# Shaping a nanobody against a DUF2815 family protein

How does a binder grip a surface where acidic side chains, nonpolar patches and exposed backbone lie side by side? Any polar group it covers needs a partner to replace water, while the nonpolar patches call for a close fit. A nanobody (VHH) meets this problem on a site of loops and helices in its target, a DUF2815 family protein from Pseudomonadota.

Target sequence: MKKVIATSFADPKDVERYNKVLAETGSEKAALQAGDNGVGAWGDITATEEEAICALPPEVIKEKWGSLKQAKRKPVAVKYVDVVVTGVLGDIMPSVKNIKNGAGIDLNPGFAIRLGLKPPFKTDVEWEWGDGG

Starting nanobody: EVQLVESGGGLVQPGRSLTLSCAASGFTSEYSPMGWYRQAPGKQRELVAAIGVVLTDYADSVKGRFTISRDNAKNSIYLQMNSLRPEDTALYYCARSLSPRWLFEFDYWGQGTQVTVSS

Here is the predicted structure of the unmutated complex.
Amino acid sequence: MKKVIATSFADPKDVERYNKVLAETGSEKAALQAGDNGVGAWGDITATEEEAICALPPEVIKEKWGSLKQAKRKPVAVKYVDVVVTGVLGDIMPSVKNIKNGAGIDLNPGFAIRLGLKPPFKTDVEWEWGDGG
Amino acid sequence: EVQLVESGGGLVQPGRSLTLSCAASGFTSEYSPMGWYRQAPGKQRELVAAIGVVLTDYADSVKGRFTISRDNAKNSIYLQMNSLRPEDTALYYCARSLSPRWLFEFDYWGQGTQVTVSS
């Protein structure tokens, strides 16, 4: 497993704030500055507790799968303390050189609830690609 | 492998129209934010138009004259530029990110296509 910093994304409060600001201003820019739209790079709904979904940097994805297209919904195992949860890749982080908060993986509410993490968080985890099936 | 190729620039008279195209390769997604930026000599690069998941966004100076659109089947965006003015003269860049969360935080840029509006 690879040790990285995990951050939360698609947190319920951030999605609520995105929708509220969008409705009030009509500005997607303002809404994204306030929150998160809850949609991943391949169209997965990330704002959910029903499914564990993560995001990884494009360089990390391409290293394993050769292309970003082939990596949609590939299994990812995440370990926090003594808990291991397997979910799927459902979003793409910025390029590693443009990540300013030091995160190596983003975890949605589905991962958070199963790992016992309360969003928002920034914490050490270990992760690896799961079996493809 | 993510690449952006702009086309459709040229020399036009004031008041005329142009359509810019940007073909993206290496990743195909209707959820990938994209945009057009421009840079005139001696000036900073500025946003012209962006297309996200829900809405489009335009610079105030181009509202009502320029229209951004997307063709997901061709993995392309377009910029319809009407009523062109000399101040629209610039190198026009296509930009994108790979996730809808990163609108206006674009990682990938094309080489640009020149638009010159002059009599």

Structures and outcomes alike are computed, with each substitution's effect inferred from a predicted complex rather than measured. Each design is compared with the baseline, the best design up to that point. Residues are numbered sequentially along each chain, not by an antibody convention, and CDR1, CDR2 and CDR3 are the nanobody's binding loops.

## 1. L103A

Leu103, in the binder's CDR3, rests against Glu28 and Leu32 on a target helix. What happens when L103A trims it to a methyl group?

Prediction: The modelled interaction gets stronger, and L103A enters the baseline. Ala103 only grazes the target's Leu32, so the gain comes with less direct contact. Leucine may crowd this part of the interface.

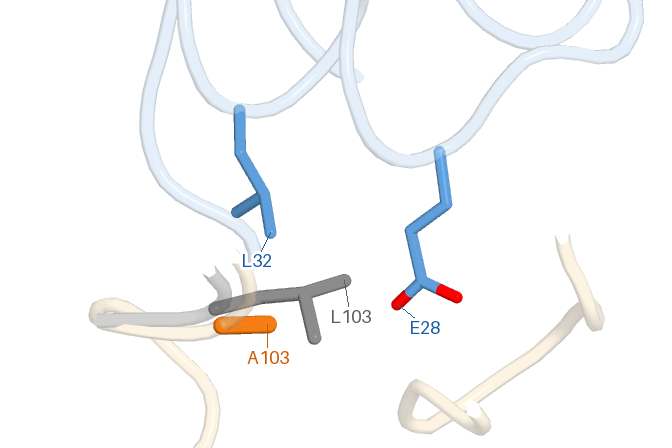
L103A beside target Glu28 and Leu32, with the old side chain gray, the new one orange and target residues blue. These views use one predicted model apiece and draw its polar contacts as dashes; the description keeps to bonds found in a majority of the models.

## 2. P100W

The binder's Pro100, in CDR3, lies against target Val39 and Gly40, and its backbone hydrogen-bonds to target Asn37. How does P100W fare?

Prediction: The modelled interaction is far weaker, so proline stays. The design cannot be placed reliably on the target, leaving its contacts unknown. Proline's compact, rigid ring probably sets a loop shape that tryptophan cannot keep.

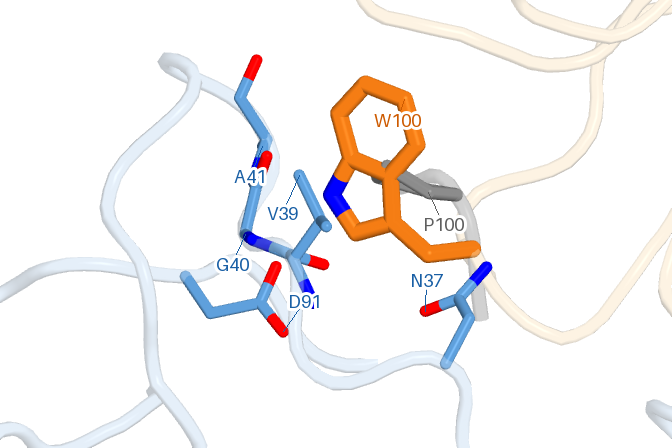
P100W, laid onto the earlier design's pose, with target Asn37, Val39, Gly40, Ala41 and Asp91.

## 3. G52T

Gly52, in the binder's CDR2, hardly reaches target Glu28. What follows when G52T gives it a small polar side chain?

Prediction: This strengthens the modelled interaction, and G52T is carried forward with L103A. Thr52 sits against Glu28 and hydrogen-bonds to it. Binder Leu55 gives up its backbone hydrogen bond to that glutamate, while binder Ser99 gains contact with target Ala41. A hydroxyl suits a carboxylate, which plausibly explains the net gain.

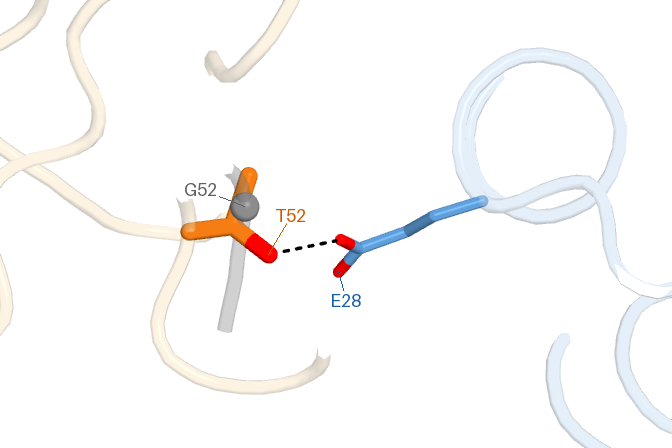
G52T beside target Glu28.

## 4. F104L

In the baseline, Phe104 of the binder's CDR3 spans target Glu28, Lys29 and Leu32. F104L keeps the position nonpolar but removes the ring. What is the effect?

Prediction: A much weaker modelled interaction results, and Phe104 is retained. Leu104 touches Lys29 and Leu32 but misses Glu28. Elsewhere, binder Leu55 meets target Ser27, and binder Ser99 parts from target Ala41. A broad, flat ring seems to cover this helix better than a branched chain.

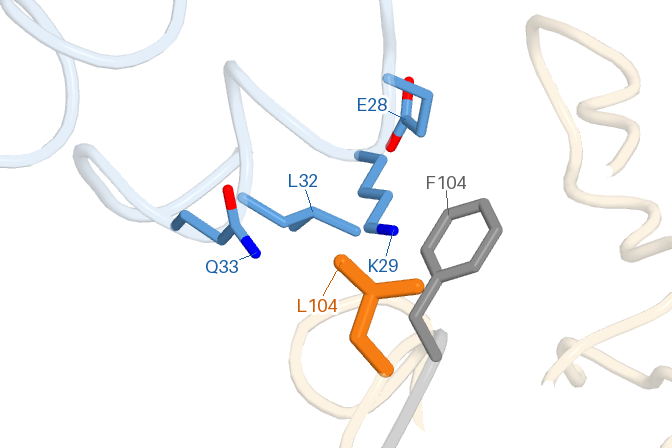
F104L with target Glu28, Lys29, Leu32 and Gln33.

## 5. V54F

Val54, in the binder's CDR2, now leans on target Glu28. How does the larger side chain of V54F change things?

Prediction: The modelled interaction weakens sharply, so valine remains. Phe54 contacts target Val39 instead of Glu28. Binder Phe27 also loses target Ile92, and binder Arg101 loses target Asp36. These losses in other loops suggest that the ring shifts how the whole nanobody sits.

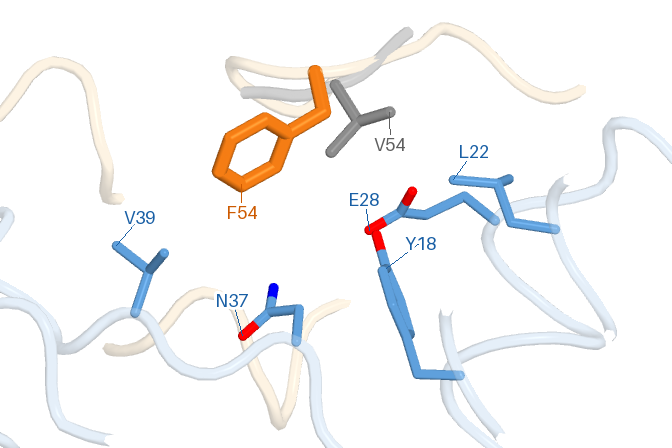
V54F among target Tyr18, Leu22, Glu28, Asn37 and Val39.

## 6. S99Y

The binder's Ser99, in CDR3, touches target Ala41 and hydrogen-bonds to target Asp91. What does S99Y, which also carries a hydroxyl, do here?

Prediction: It makes the modelled interaction far weaker and is set aside. No dependable arrangement of the complex emerges. The likely difficulty is space, since tyrosine is much bulkier and holds its hydroxyl far from where serine does.

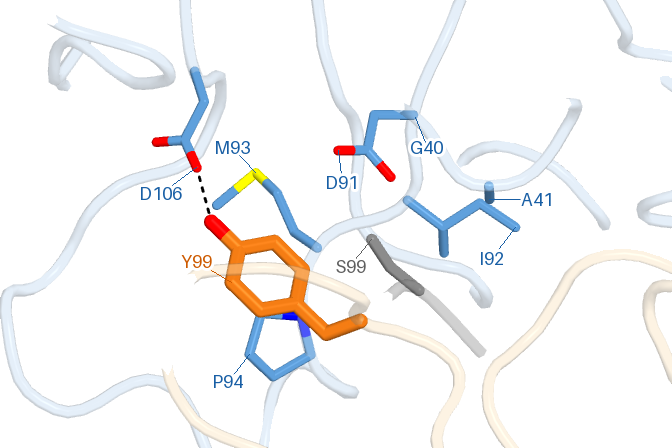
S99Y with nearby target residues, including Ala41, Asp91 and Asp106.

## 7. E105Q

Glu105, in the binder's CDR3, has no consistent contact with the target. E105Q removes its charge while keeping its size. Does the modelled interaction strengthen, weaken or hold steady?

Prediction: It strengthens, and E105Q joins L103A and G52T in the baseline. Gln105 has no consistent partner either, and binder Asp107 loses its hydrogen bond to target Asn98, so the contacts do not explain the gain. Less repulsion from the site's acidic groups is one possibility.

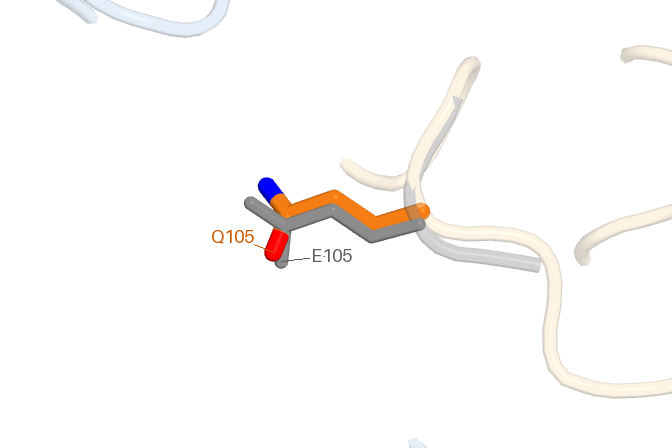
E105Q, with no target residue close enough to be drawn.

## 8. S99L

Binder Ser99 still touches target Ala41 and hydrogen-bonds to target Asp91. What comes of S99L, which puts a branched hydrocarbon there?

Prediction: The modelled interaction loses much of its strength, and serine is kept. As with tyrosine, the nanobody's placement is uncertain. Both results fit a tight space that favors a small hydrogen-bond donor, though they do not separate size from bonding.

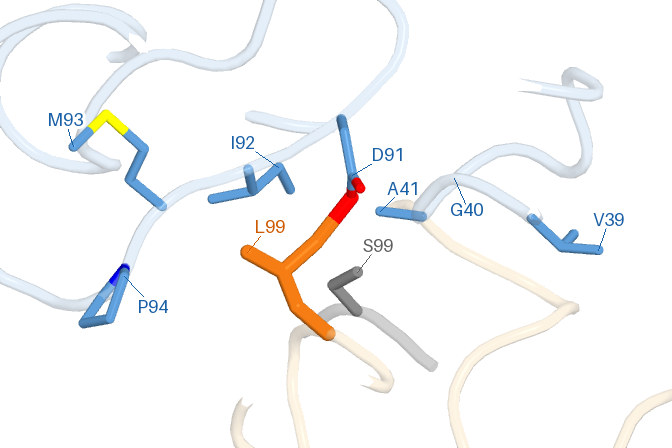
S99L with nearby target residues, including Gly40, Ala41 and Asp91.

## 9. F104L

The binder's Phe104 continues to cover target Glu28, Lys29 and Leu32, but its neighbor is now Gln105. How does F104L fare in this setting?

Prediction: Again the modelled interaction is much weaker, and the baseline stands. Leu104 reaches only Lys29, although binder Asp107 regains its hydrogen bond to target Asn98. The preference for phenylalanine appears to hold whether or not the neighbor is charged.

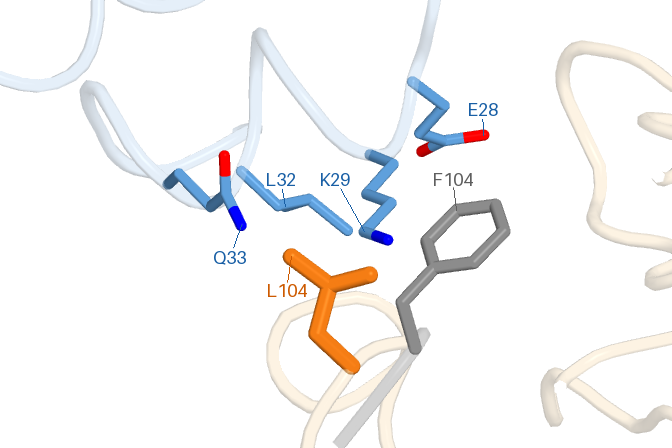
F104L near target Glu28, Lys29, Leu32 and Gln33.

## 10. F104D

The target patch under binder Phe104 includes positive Lys29 as well as Glu28 and Leu32. What happens when F104D presents a negative charge to it?

Prediction: The modelled interaction weakens greatly, so F104D is dropped. Asp104 merely brushes target Gln33. Binder Val54 also leaves target Glu28, and binder Ser99 leaves target Ala41. Aspartate probably lacks the surface to replace the ring, and Glu28 may repel it.

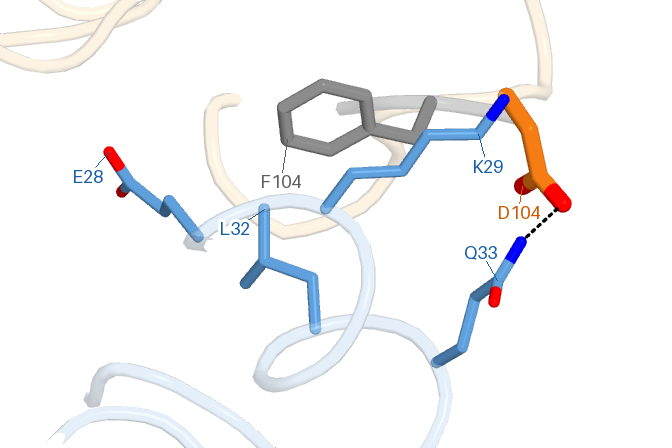
F104D with target Glu28, Lys29, Leu32 and Gln33.

## 11. A103L

Binder Ala103 makes only glancing contact with target Leu32. With Thr52 and Gln105 now in the nanobody, what does restoring leucine through A103L do?

Prediction: The result is a far weaker modelled interaction, and alanine stays. Leu103 again meets target Glu28 and Leu32. Binder Tyr31 picks up target Val39, while binder Trp102 and Asp107 hydrogen-bond to the target's Ile92 backbone and Asn98, respectively. Binder Phe104, however, loses Glu28. Leucine may compete with the ring for the same stretch of helix, at a cost that the added contacts do not repay.

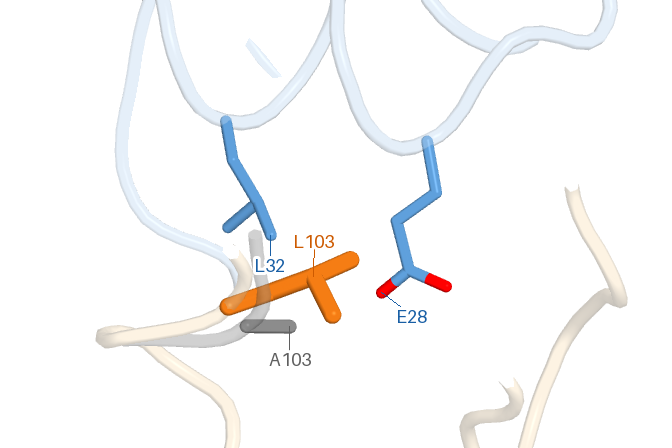
A103L beside target Glu28 and Leu32.

## 12. F104Q

F104Q swaps the binder ring lying over target Glu28, Lys29 and Leu32 for a neutral amide. How does this design compare?

Prediction: Its modelled interaction is much weaker, leaving the baseline unchanged. Gln104 keeps only Lys29. Hydrogen bonds form from binder Trp102 to the target's Ile92 backbone and from binder Asp107 to target Asn98, but apparently cannot make up for poorer coverage of the helix.

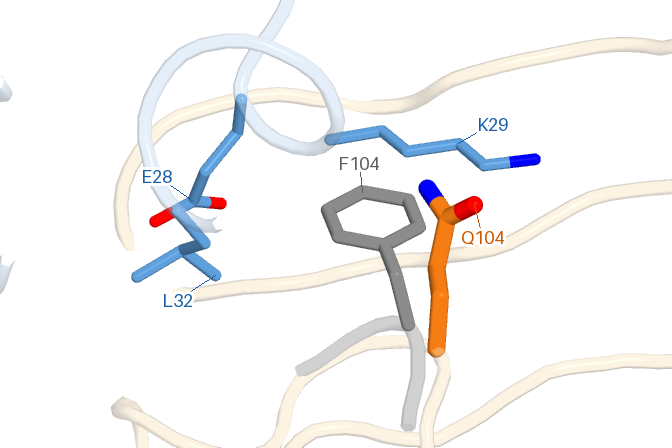
F104Q with target Glu28, Lys29 and Leu32.

## 13. P100N

Binder Pro100 nestles against target Val39 and Gly40, with a backbone hydrogen bond to target Asn37. P100N introduces a modest-sized residue common in turns. What is the outcome?

Prediction: The modelled interaction falls off steeply, so Pro100 remains. Asn100 hydrogen-bonds to the backbone of Val39 in place of proline's contacts, and binder Ser99 loses target Ala41. Taken with P100W, this suggests that proline's shape and rigidity matter beyond its size.

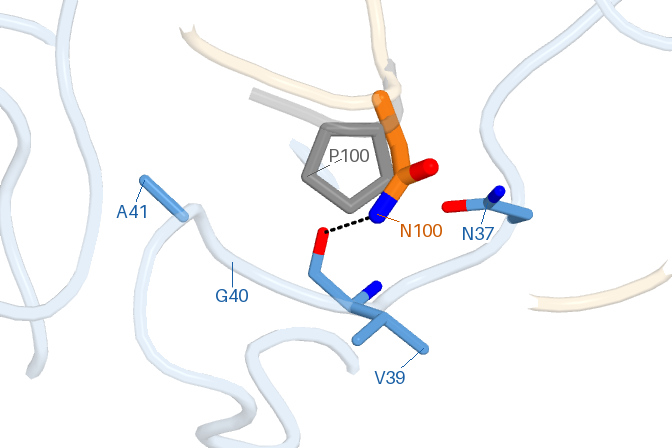
P100N with target Asn37, Val39, Gly40 and Ala41.

## 14. Y108V

Tyr108, in the binder's CDR3, only skims target Pro58 and Ser95. What does shortening it with Y108V do?

Prediction: It greatly weakens the modelled interaction and is not kept. Val108 has no lasting target contact, while binder Leu98 gains target Leu68. These small changes do not account for so large a loss. Tyrosine may help support the fold of CDR3.

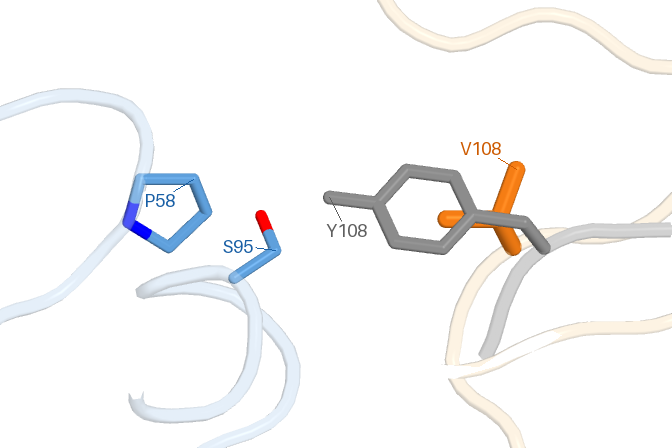
Y108V near target Pro58 and Ser95.

## 15. F104K

Binder Phe104 touches the target's negative Glu28 along with Lys29 and Leu32. How does the long, positive side chain of F104K perform?

Prediction: With lysine the modelled interaction is far weaker, and phenylalanine keeps its place. Lys104 lies against target Gln33 and forms no salt bridge to Glu28. Binder Asp107 recovers its hydrogen bond to target Asn98, while binder Ser99 loses target Ala41. As with the other replacements here, loss of the ring's broad contact is the likely cause.

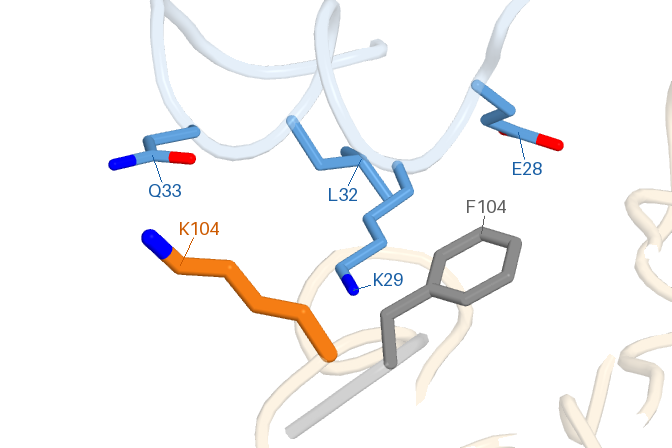
F104K with target Glu28, Lys29, Leu32 and Gln33.

## 16. R101D

Arg101, in the binder's CDR3, rests against target Phe9 and Asp36 and forms salt bridges with target Asp91 and Asp106. What follows when R101D reverses its charge?

Prediction: The modelled interaction becomes much weaker, so arginine is retained. The complex is too uncertain for new contacts to be assigned. A short, negative side chain presumably forfeits the salt bridges and is repelled by the target's aspartates.

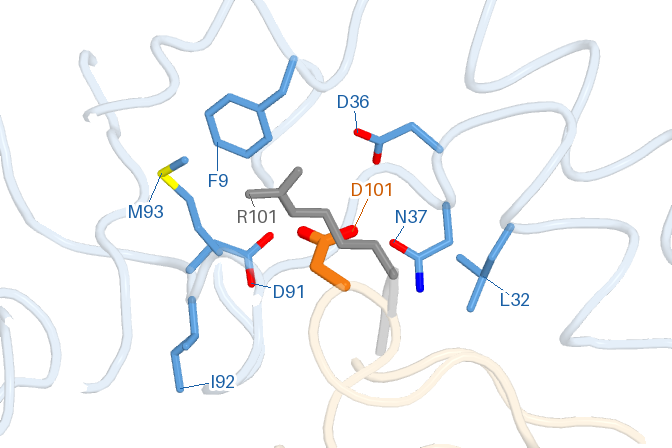
R101D with nearby target residues, including Phe9, Asp36 and Asp91.

## What this target wants from a binder

The best design overall is G52T+L103A+E105Q. Its modelled interaction is far stronger than that of the starting nanobody, and its interface is predicted with confidence.

Final nanobody: EVQLVESGGGLVQPGRSLTLSCAASGFTSEYSPMGWYRQAPGKQRELVAAITVVLTDYADSVKGRFTISRDNAKNSIYLQMNSLRPEDTALYYCARSLSPRWAFQFDYWGQGTQVTVSS

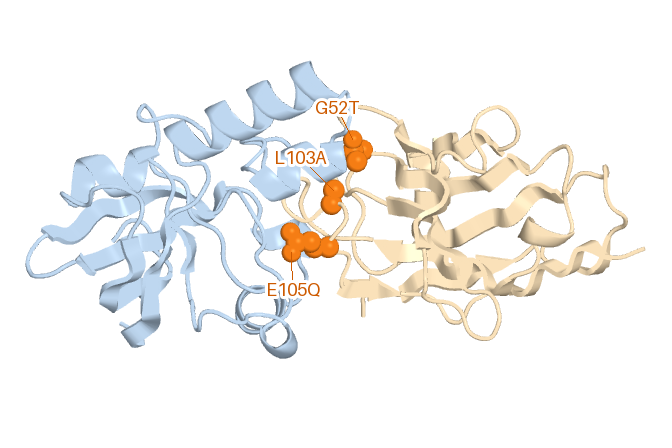
The whole final complex, with the target pale blue, the binder pale orange and the side chains of G52T+L103A+E105Q as orange spheres.

The predictions favor an interface centered on the binder's CDR3. They call for a small hydrogen-bond donor at Ser99 facing target Asp91, a rigid Pro100 against target Val39 and Gly40, and a long, positive Arg101 reaching target Asp91 and Asp106. The target helix bearing Glu28, Lys29 and Leu32 is best served by the binder's aromatic Phe104 with a small Ala103 beside it. From CDR2, the hydroxyl of Thr52 and a compact Val54 suit target Glu28.

Neutral Gln105 and aromatic Tyr108 are also favored in the binder, for reasons the contacts leave open. Binder Phe27, Tyr31, Leu98 and Trp102 cover nonpolar target residues including Trp42, Ile92 and Pro94, though no substitution tests their importance.

The predictions disfavor added bulk at binder positions 54, 99 and 103, replacement of Pro100, loss of the ring at 104 or 108, and negative charge at 101. On this surface they reward the fit of particular side chains more consistently than the addition of contacts.